Replacements in a minibinder against RecX

The target is regulatory protein RecX from Thermotogales.

Target sequence: MKRSKKIDPMKYALKLLKIRARSEEEIRKRLRMKGYTEAEIGKVMEKLRRMNMVDDSKFSYLYAYDRLTVHKRGPKLIRMELIKLGVDERIVDDAIERVLMETKEEDVISGMVEKWKNLDKGKIIDRLMRRGFDYQKIVEVLNSLFEKEN

Starting binder: SEVEEVLSALKSGGNVLVYLFDYSREKYKKILKEVMKKIEEEAKKSGPSDKLKYLYKAAENYLESVESLSQ

Predicted complex (target, then binder):
Amino acid sequence: MKRSKKIDPMKYALKLLKIRARSEEEIRKRLRMKGYTEAEIGKVMEKLRRMNMVDDSKFSYLYAYDRLTVHKRGPKLIRMELIKLGVDERIVDDAIERVLMETKEEDVISGMVEKWKNLDKGKIIDRLMRRGFDYQKIVEVLNSLFEKEN
Amino acid sequence: SEVEEVLSALKSGGNVLVYLFDYSREKYKKILKEVMKKIEEEAKKSGPSDKLKYLYKAAENYLESVESLSQ
Repeated sequence: MKRSKKIDPMKYALKLLKIRARSEEEIRKRLRMKGYTEAEIGKVMEKLRRMNMVDDSKFSYLYAYDRLTVHKRGPKLIRMELIKLGVDERIVDDAIERVLMETKEEDVISGMVEKWKNLDKGKIIDRLMRRGFDYQKIVEVLNSLFEKEN
Repeated sequence: SEVEEVLSALKSGGNVLVYLFDYSREKYKKILKEVMKKIEEEAKKSGPSDKLKYLYKAAENYLESVESLSQ
């Protein structure tokens, strides 16, 4: 009976959002994969924007805040991830800048360095760089801790 | 409970604004404020953590999003 009926595109979009917050492009791609027309997608996205259920600025800010502070990922990796999710580069840069005004990159690095204090400095640098932290800020934190030990 | 359902969804990374289709705006605001209270209580009990701070910030942003609708 219902196999021939199209699933309501708004209902499908809300299901996706309930699972996790998403960028606007993520939702558009999922709706395209389900076979909805661009007109149907446009109507869904307009309603979601009007209800503040998609907002790439808020999404990017909360995403970057969580990645930096909870998951200890640096700004370079965060930028790459948000761009891959289809967020406009200017929105991404603004979101990361806003997060860094509230939480210094150096403070996150310092916490990780303290957690890994039994590793040699080369390994610490490599791990933090792979996480997307800035090399010069990593070195500055390590030098500061080395001076204290003297 | 409704508060526990929304809190669980928030912890899983969900966009909890979707619950506006299940509740009136006023009921949703009350639920979200209770979610924030529970996060604060958890922080007092277990000590502050980066995860709890993020969850509070996220809930705060969702509440602001609801409050900006049709103001």

All structures and binding effects described here come from computer prediction, not from experiments.

The first mutant combines Asn15Arg and Ala58Val, and ranks far worse than the starting binder. Originally, the binder's loop residue Asn15 hydrogen-bonds to the backbone of target Leu17 and Met53, while its Ala58, in helix 4, rests on target Leu62. The mutant cannot be placed reliably, so neither replacement can be singled out.

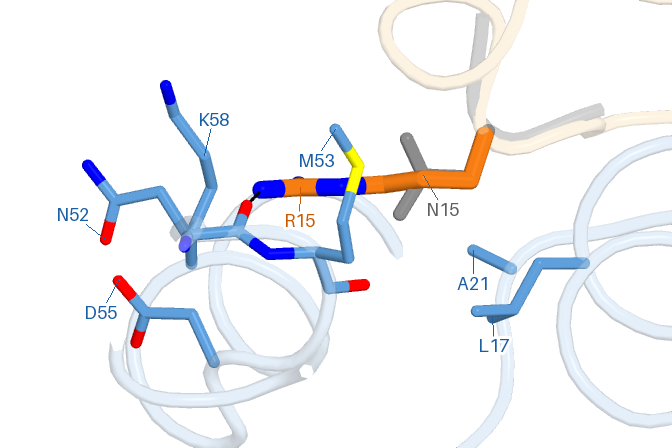
Asn15Arg near target Leu17, Ala21 and Met53, with the old side chain gray, the new one orange and target residues blue. Each close-up shows one of several predicted models, with close polar atoms joined by dashes; a bond that most other predictions lack is treated as absent in the text.

Gly14Ala, in the same binder loop, is expected to enhance affinity. Glycine only grazes the target stretch from Leu17 to Ala21, whereas alanine packs against target Lys18. The added methyl probably supplies a little nonpolar contact and may steady the loop. This mutant becomes the incumbent, the design to beat.

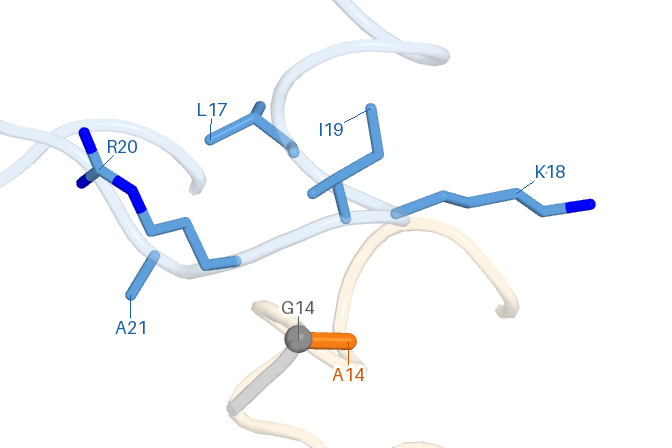
Gly14Ala beside target residues Leu17 to Ala21.

Val18Phe with Phe21Pro, both in binder helix 2, ranks much worse. The incumbent's Val18 contacts target Leu14, Leu17 and Lys18, and its Phe21 covers target Met10, Leu14, Met51 and Met53. No dependable binding mode remains. Phenylalanine might crowd position 18, and proline, lacking a backbone NH, might disrupt the helix.

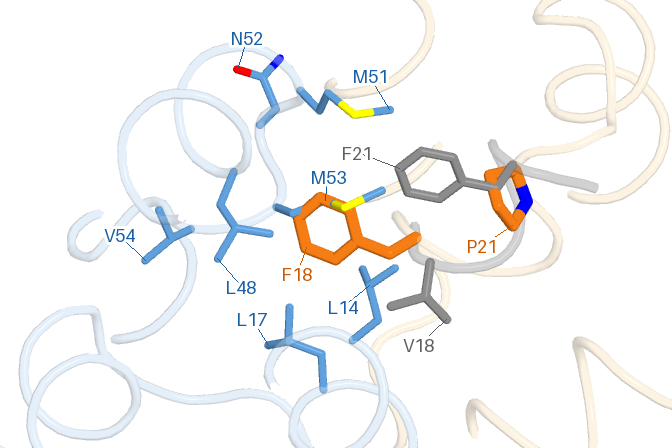
Val18Phe and Phe21Pro, overlaid on the earlier pose, near target Leu14, Leu17, Met51 and Met53.

Pairing Leu20Tyr with Tyr54Asp is expected to reduce affinity sharply. Binder Leu20 in helix 2 touches target Met53, and binder Tyr54 in helix 4 lies across target Leu62, Tyr65, Asp66 and Val70. The mutant's position is uncertain. Aspartate would remove a broad ring and put negative charge near target Asp66, a plausible cause, though Tyr20 may contribute.

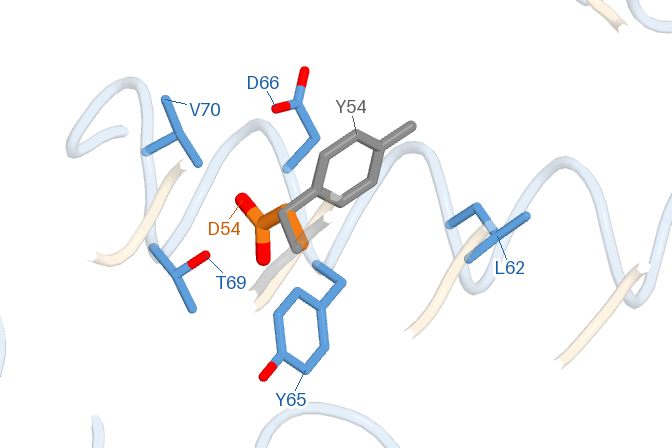
Tyr54Asp, overlaid on the earlier pose, near target Leu62, Tyr65, Asp66 and Val70.

Val18Ala together with Tyr28Lys ranks better. The binder's smaller Ala18 gives up target Leu14 but keeps target Leu17 and Lys18. In binder helix 3, Tyr28 has no consistent contact, and its successor Lys28 only brushes target Met51. Binder Tyr19 gains a hydrogen bond to the backbone of target Lys18, while binder Leu20 leaves target Met53. Alanine may let helix 2 settle differently, but the credit belongs to the pair. Both replacements join Ala14 in the incumbent.

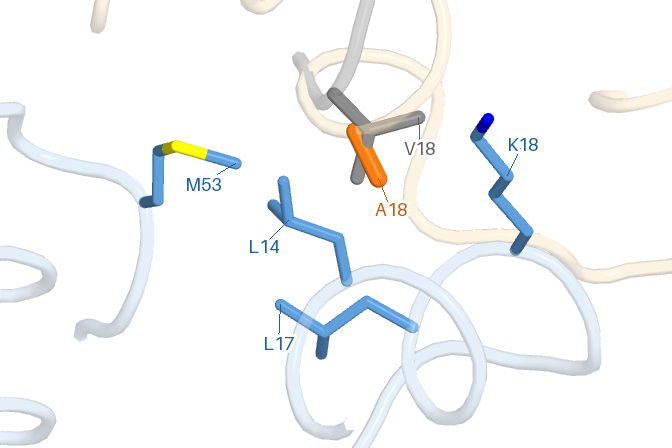
Val18Ala near target Leu14, Leu17, Lys18 and Met53.

Asn15Trp leaves the ranking about the same. Tryptophan keeps asparagine's contacts, spreads onto target Met53, Asp55, Lys58 and Phe59, and hydrogen-bonds to the backbone of target Asn52. Meanwhile binder Ala18 loses target Lys18. The site evidently has room for bulk, yet the extra contact brings no clear gain, and Asn15 stays.

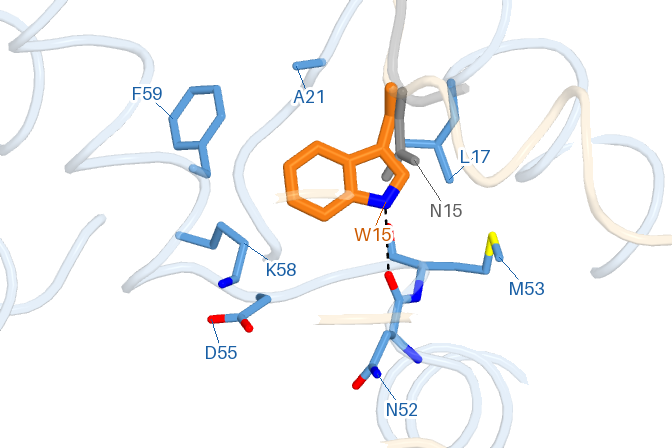
Asn15Trp among target Leu17, Ala21, Asn52, Met53, Asp55, Lys58 and Phe59.

With Leu17Met in binder helix 2, predicted affinity hardly moves. Either side chain rests on target Met53, so one flexible nonpolar residue seems to stand in for the other.

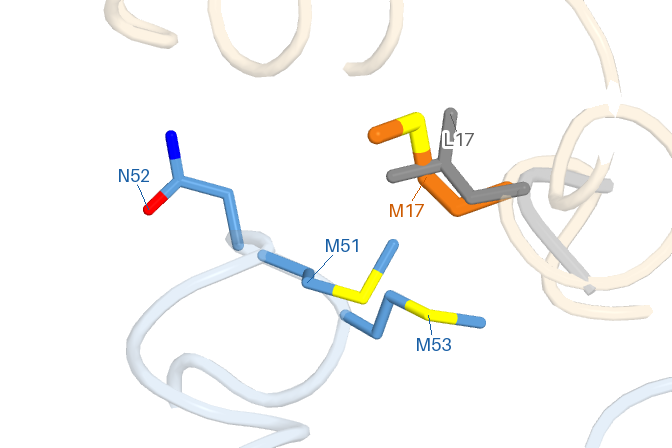
Leu17Met beside target Met51, Asn52 and Met53.

Leu17Ile plus Tyr62Leu ranks far below the incumbent. Binder Ile17 still meets target Met53, while position 62 in binder helix 4 loses its faint touch on target Ala21. Binder Ser65 gains a hydrogen bond to target Lys58, but binder Asn15 loses target Ala21 and binder Tyr54 loses target Val70. These modest shifts do not readily explain so large a drop.

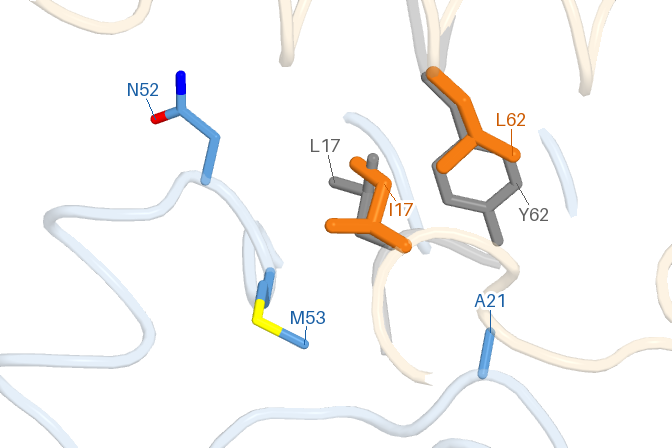
Leu17Ile and Tyr62Leu with target Ala21, Asn52 and Met53.

Phe21Leu makes no appreciable difference to the ranking. The binder's phenylalanine reaches target Leu14, Met51 and Met53, and leucine retains only Met51. A smaller hydrophobic group apparently suffices.

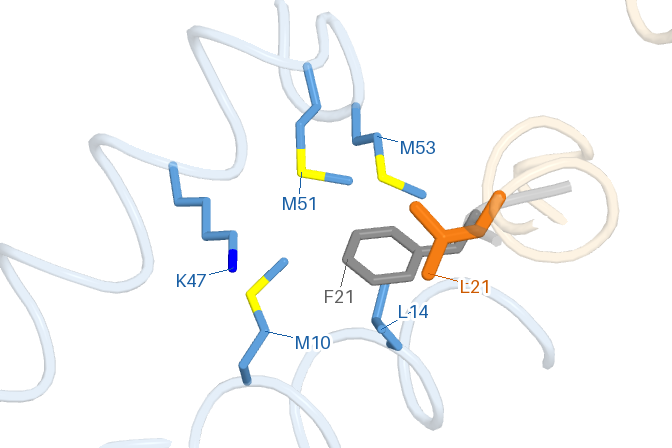
Phe21Leu facing target Met10, Leu14, Met51 and Met53.

For Phe21Ile, expected affinity is essentially unchanged. Isoleucine holds target Leu14 and Met51 but misses Met53, again suggesting that this greasy patch does not require an aromatic ring. The incumbent keeps Phe21.

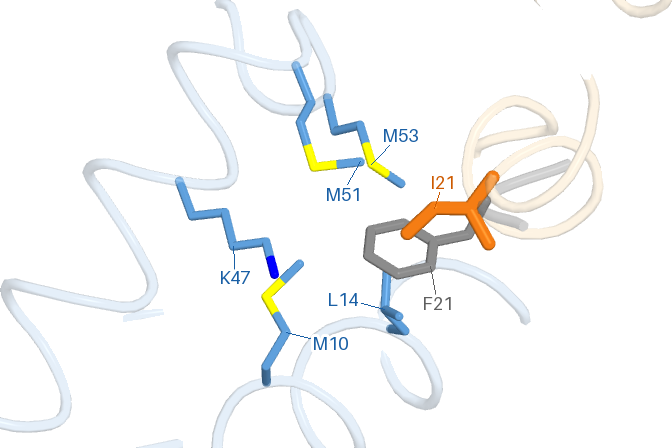
Phe21Ile facing target Met10, Leu14, Met51 and Met53.

Ser12Lys and Ala14Ser together rank level with the incumbent. Position 12, in binder helix 1, goes from skimming target Ile19 to skimming both Ile19 and Lys18. Binder Ser14 preserves alanine's packing on target Lys18 and adds a hydrogen bond to its backbone. That bond may merely repay the cost of taking a hydroxyl out of water.

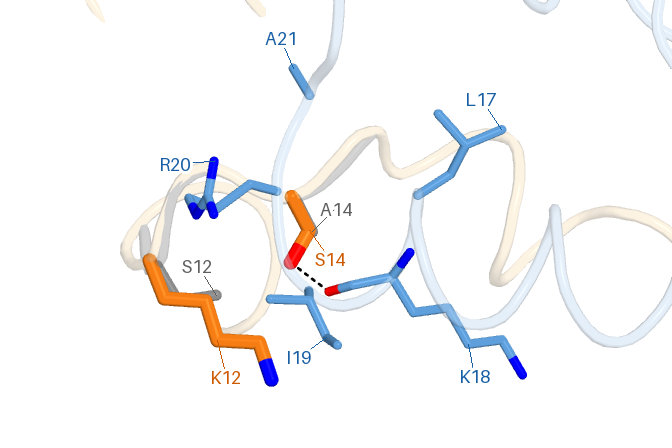
Ser12Lys and Ala14Ser alongside target residues Leu17 to Ala21.

Ala58Val on its own ranks about the same. Valine sits on target Leu62 as alanine does, and hydrogen bonds appear from binder Lys57 to target Tyr61 and from binder Ser65 to target Lys58. This points to Arg15 as the first mutant's problem, although the background has since changed. Since tryptophan fits there, charge is a likelier cause than size.

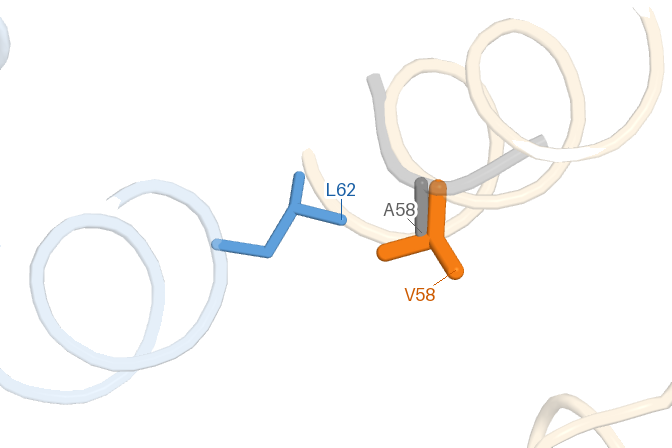
Ala58Val against target Leu62.

Combining Ala18Gln with Asp50Lys is expected to reduce affinity greatly. The incumbent's Ala18 nestles against target Leu17 and Lys18, and its Asp50, in helix 4, touches target Thr69 and Val70 and forms a salt bridge with target Lys72. The mutant has no trustworthy placement. Glutamine may be too long, and lysine would turn an attraction into repulsion; either could be responsible.

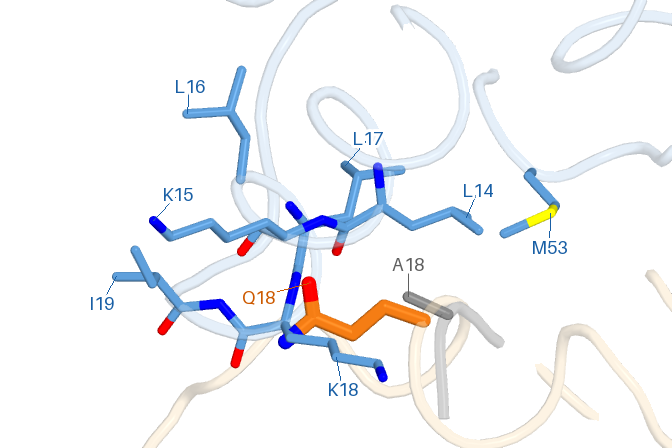
Ala18Gln, overlaid on the earlier pose, near target Leu14, Leu17 and Lys18.

Lys57Arg, in binder helix 4, has little effect on predicted affinity. Both long, positive side chains lie along target Tyr65 and form a salt bridge with target Glu102, so the interface chemistry is preserved.

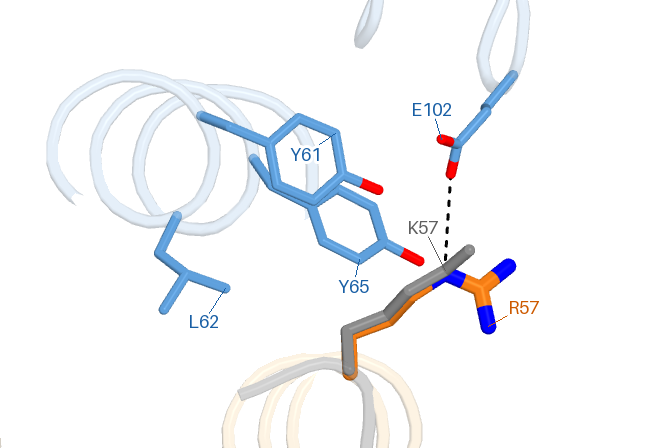
Lys57Arg with target Tyr61, Tyr65 and Glu102.

The mutant carrying Lys51Ile and Lys53Tyr ranks neither better nor worse. These helix 4 lysines of the binder scarcely reach the target, whereas Ile51 packs against target Val70 and Tyr53 against target Tyr65. Extra hydrophobic surface at this edge seems to add little.

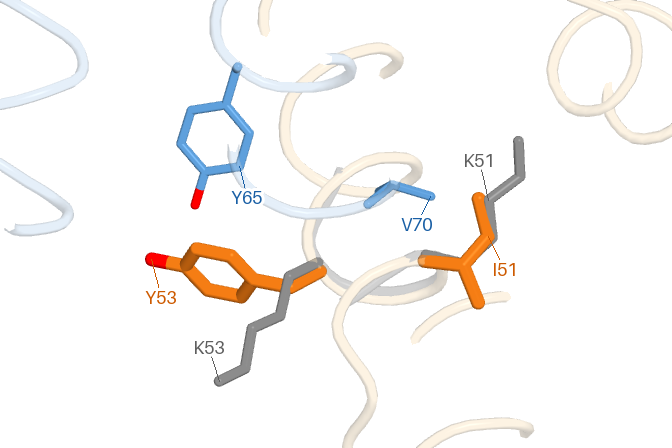
Lys51Ile and Lys53Tyr beside target Tyr65 and Val70.

Leu17His with Tyr54Phe holds roughly the incumbent's rank. Binder His17 keeps target Met53 and adds a hydrogen bond to the backbone of target Asn52. Binder Phe54 reproduces the tyrosine's contacts, suggesting that the ring matters more than its hydroxyl.

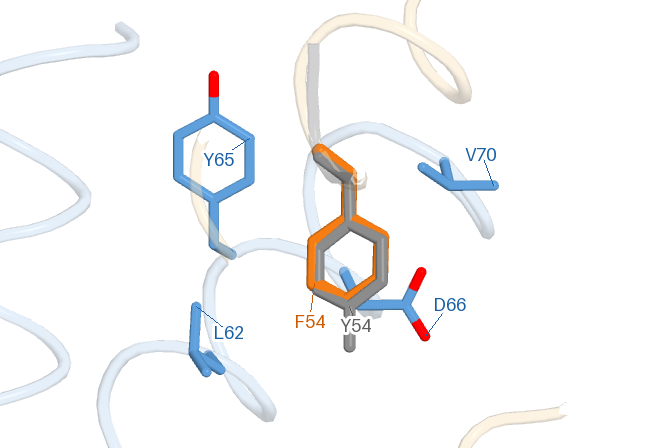
Tyr54Phe against target Leu62, Tyr65, Asp66 and Val70.

Tyr62Leu paired with Ser65Asn ranks worse. In binder helix 4, Asn65 keeps serine's backbone hydrogen bond to target Asn52 and adds contacts with target Asn52 and Lys58. However, binder Ala58 loses target Leu62, binder Glu64 loses its salt bridge to target Lys58, and binder Asn15 again leaves target Ala21, as does position 62. Both Leu62 mutants fall behind, so Tyr62 may support the binder's shape, though it is never replaced alone.

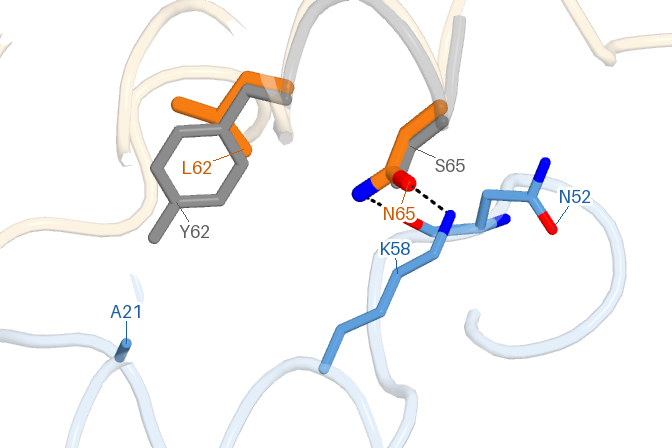
Tyr62Leu and Ser65Asn near target Ala21, Asn52 and Lys58.

Tyr54Phe with Lys57Glu is expected to leave affinity much as it is. Binder Phe54 again keeps the ring contacts. Binder Glu57 trades the salt bridge for a like charge near target Glu102, but stays on target Tyr65, and both packs against and hydrogen-bonds to target Tyr61. Either these contacts compensate or the bridge contributes little.

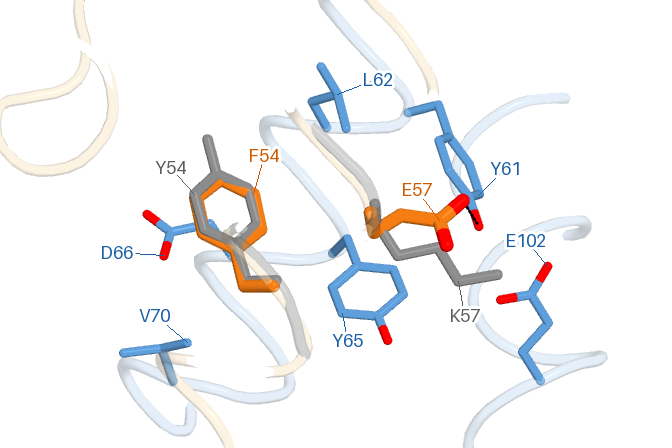
Tyr54Phe and Lys57Glu with target Tyr61, Leu62, Tyr65 and Glu102.

Gly13Glu alongside Ala18Gln ranks far worse. The incumbent's loop residue Gly13 makes a backbone hydrogen bond with target Ala21, and its Ala18 meets target Leu17 and Lys18; the mutant yields no reliable complex. The loop may need glycine's flexibility. Still, every mutant with a residue larger than valine at 18 fares badly, which suggests crowding, although each carries a second replacement.

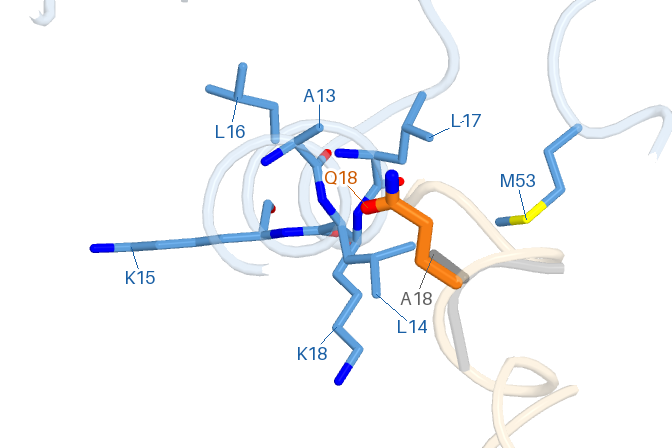
Ala18Gln, overlaid on the earlier pose, near target Leu14, Lys15, Leu17 and Lys18.

The best design overall carries Gly14Ala, Val18Ala and Tyr28Lys. It ranks far better than the start, and its interface is predicted with confidence.

Final binder: SEVEEVLSALKSGANVLAYLFDYSREKKKKILKEVMKKIEEEAKKSGPSDKLKYLYKAAENYLESVESLSQ

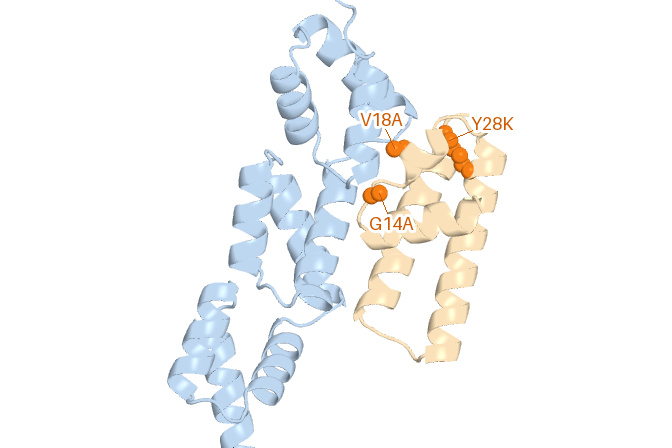
The final complex, with the target pale blue, the binder pale orange and side chains that differ from the start as orange spheres.

The predictions favor a binder whose loop meets the target backbone around Leu17 to Ala21, using Gly13, a small side chain at 14, and asparagine or tryptophan at 15. Binder helix 2 does best with alanine at 18, Tyr19 against target Lys18, and a hydrophobic residue at 21 facing target Met51. Its position 17 accepts leucine, methionine or histidine. Binder helix 4 suits an aromatic ring at 54 and alanine or valine at 58, both on target Leu62, with Asp50 paired to target Lys72 and Ser65 and Ser68 hydrogen-bonding to target Asn52. The charge at binder position 57 appears negotiable.

On the evidence of paired replacements, the predictions discourage glutamate at binder position 13, arginine at 15, large residues at 18, proline at 21, lysine at 50, aspartate at 54 and leucine at 62. Simply adding contacts, as at 15, 51 and 53, brings no expected gain in affinity.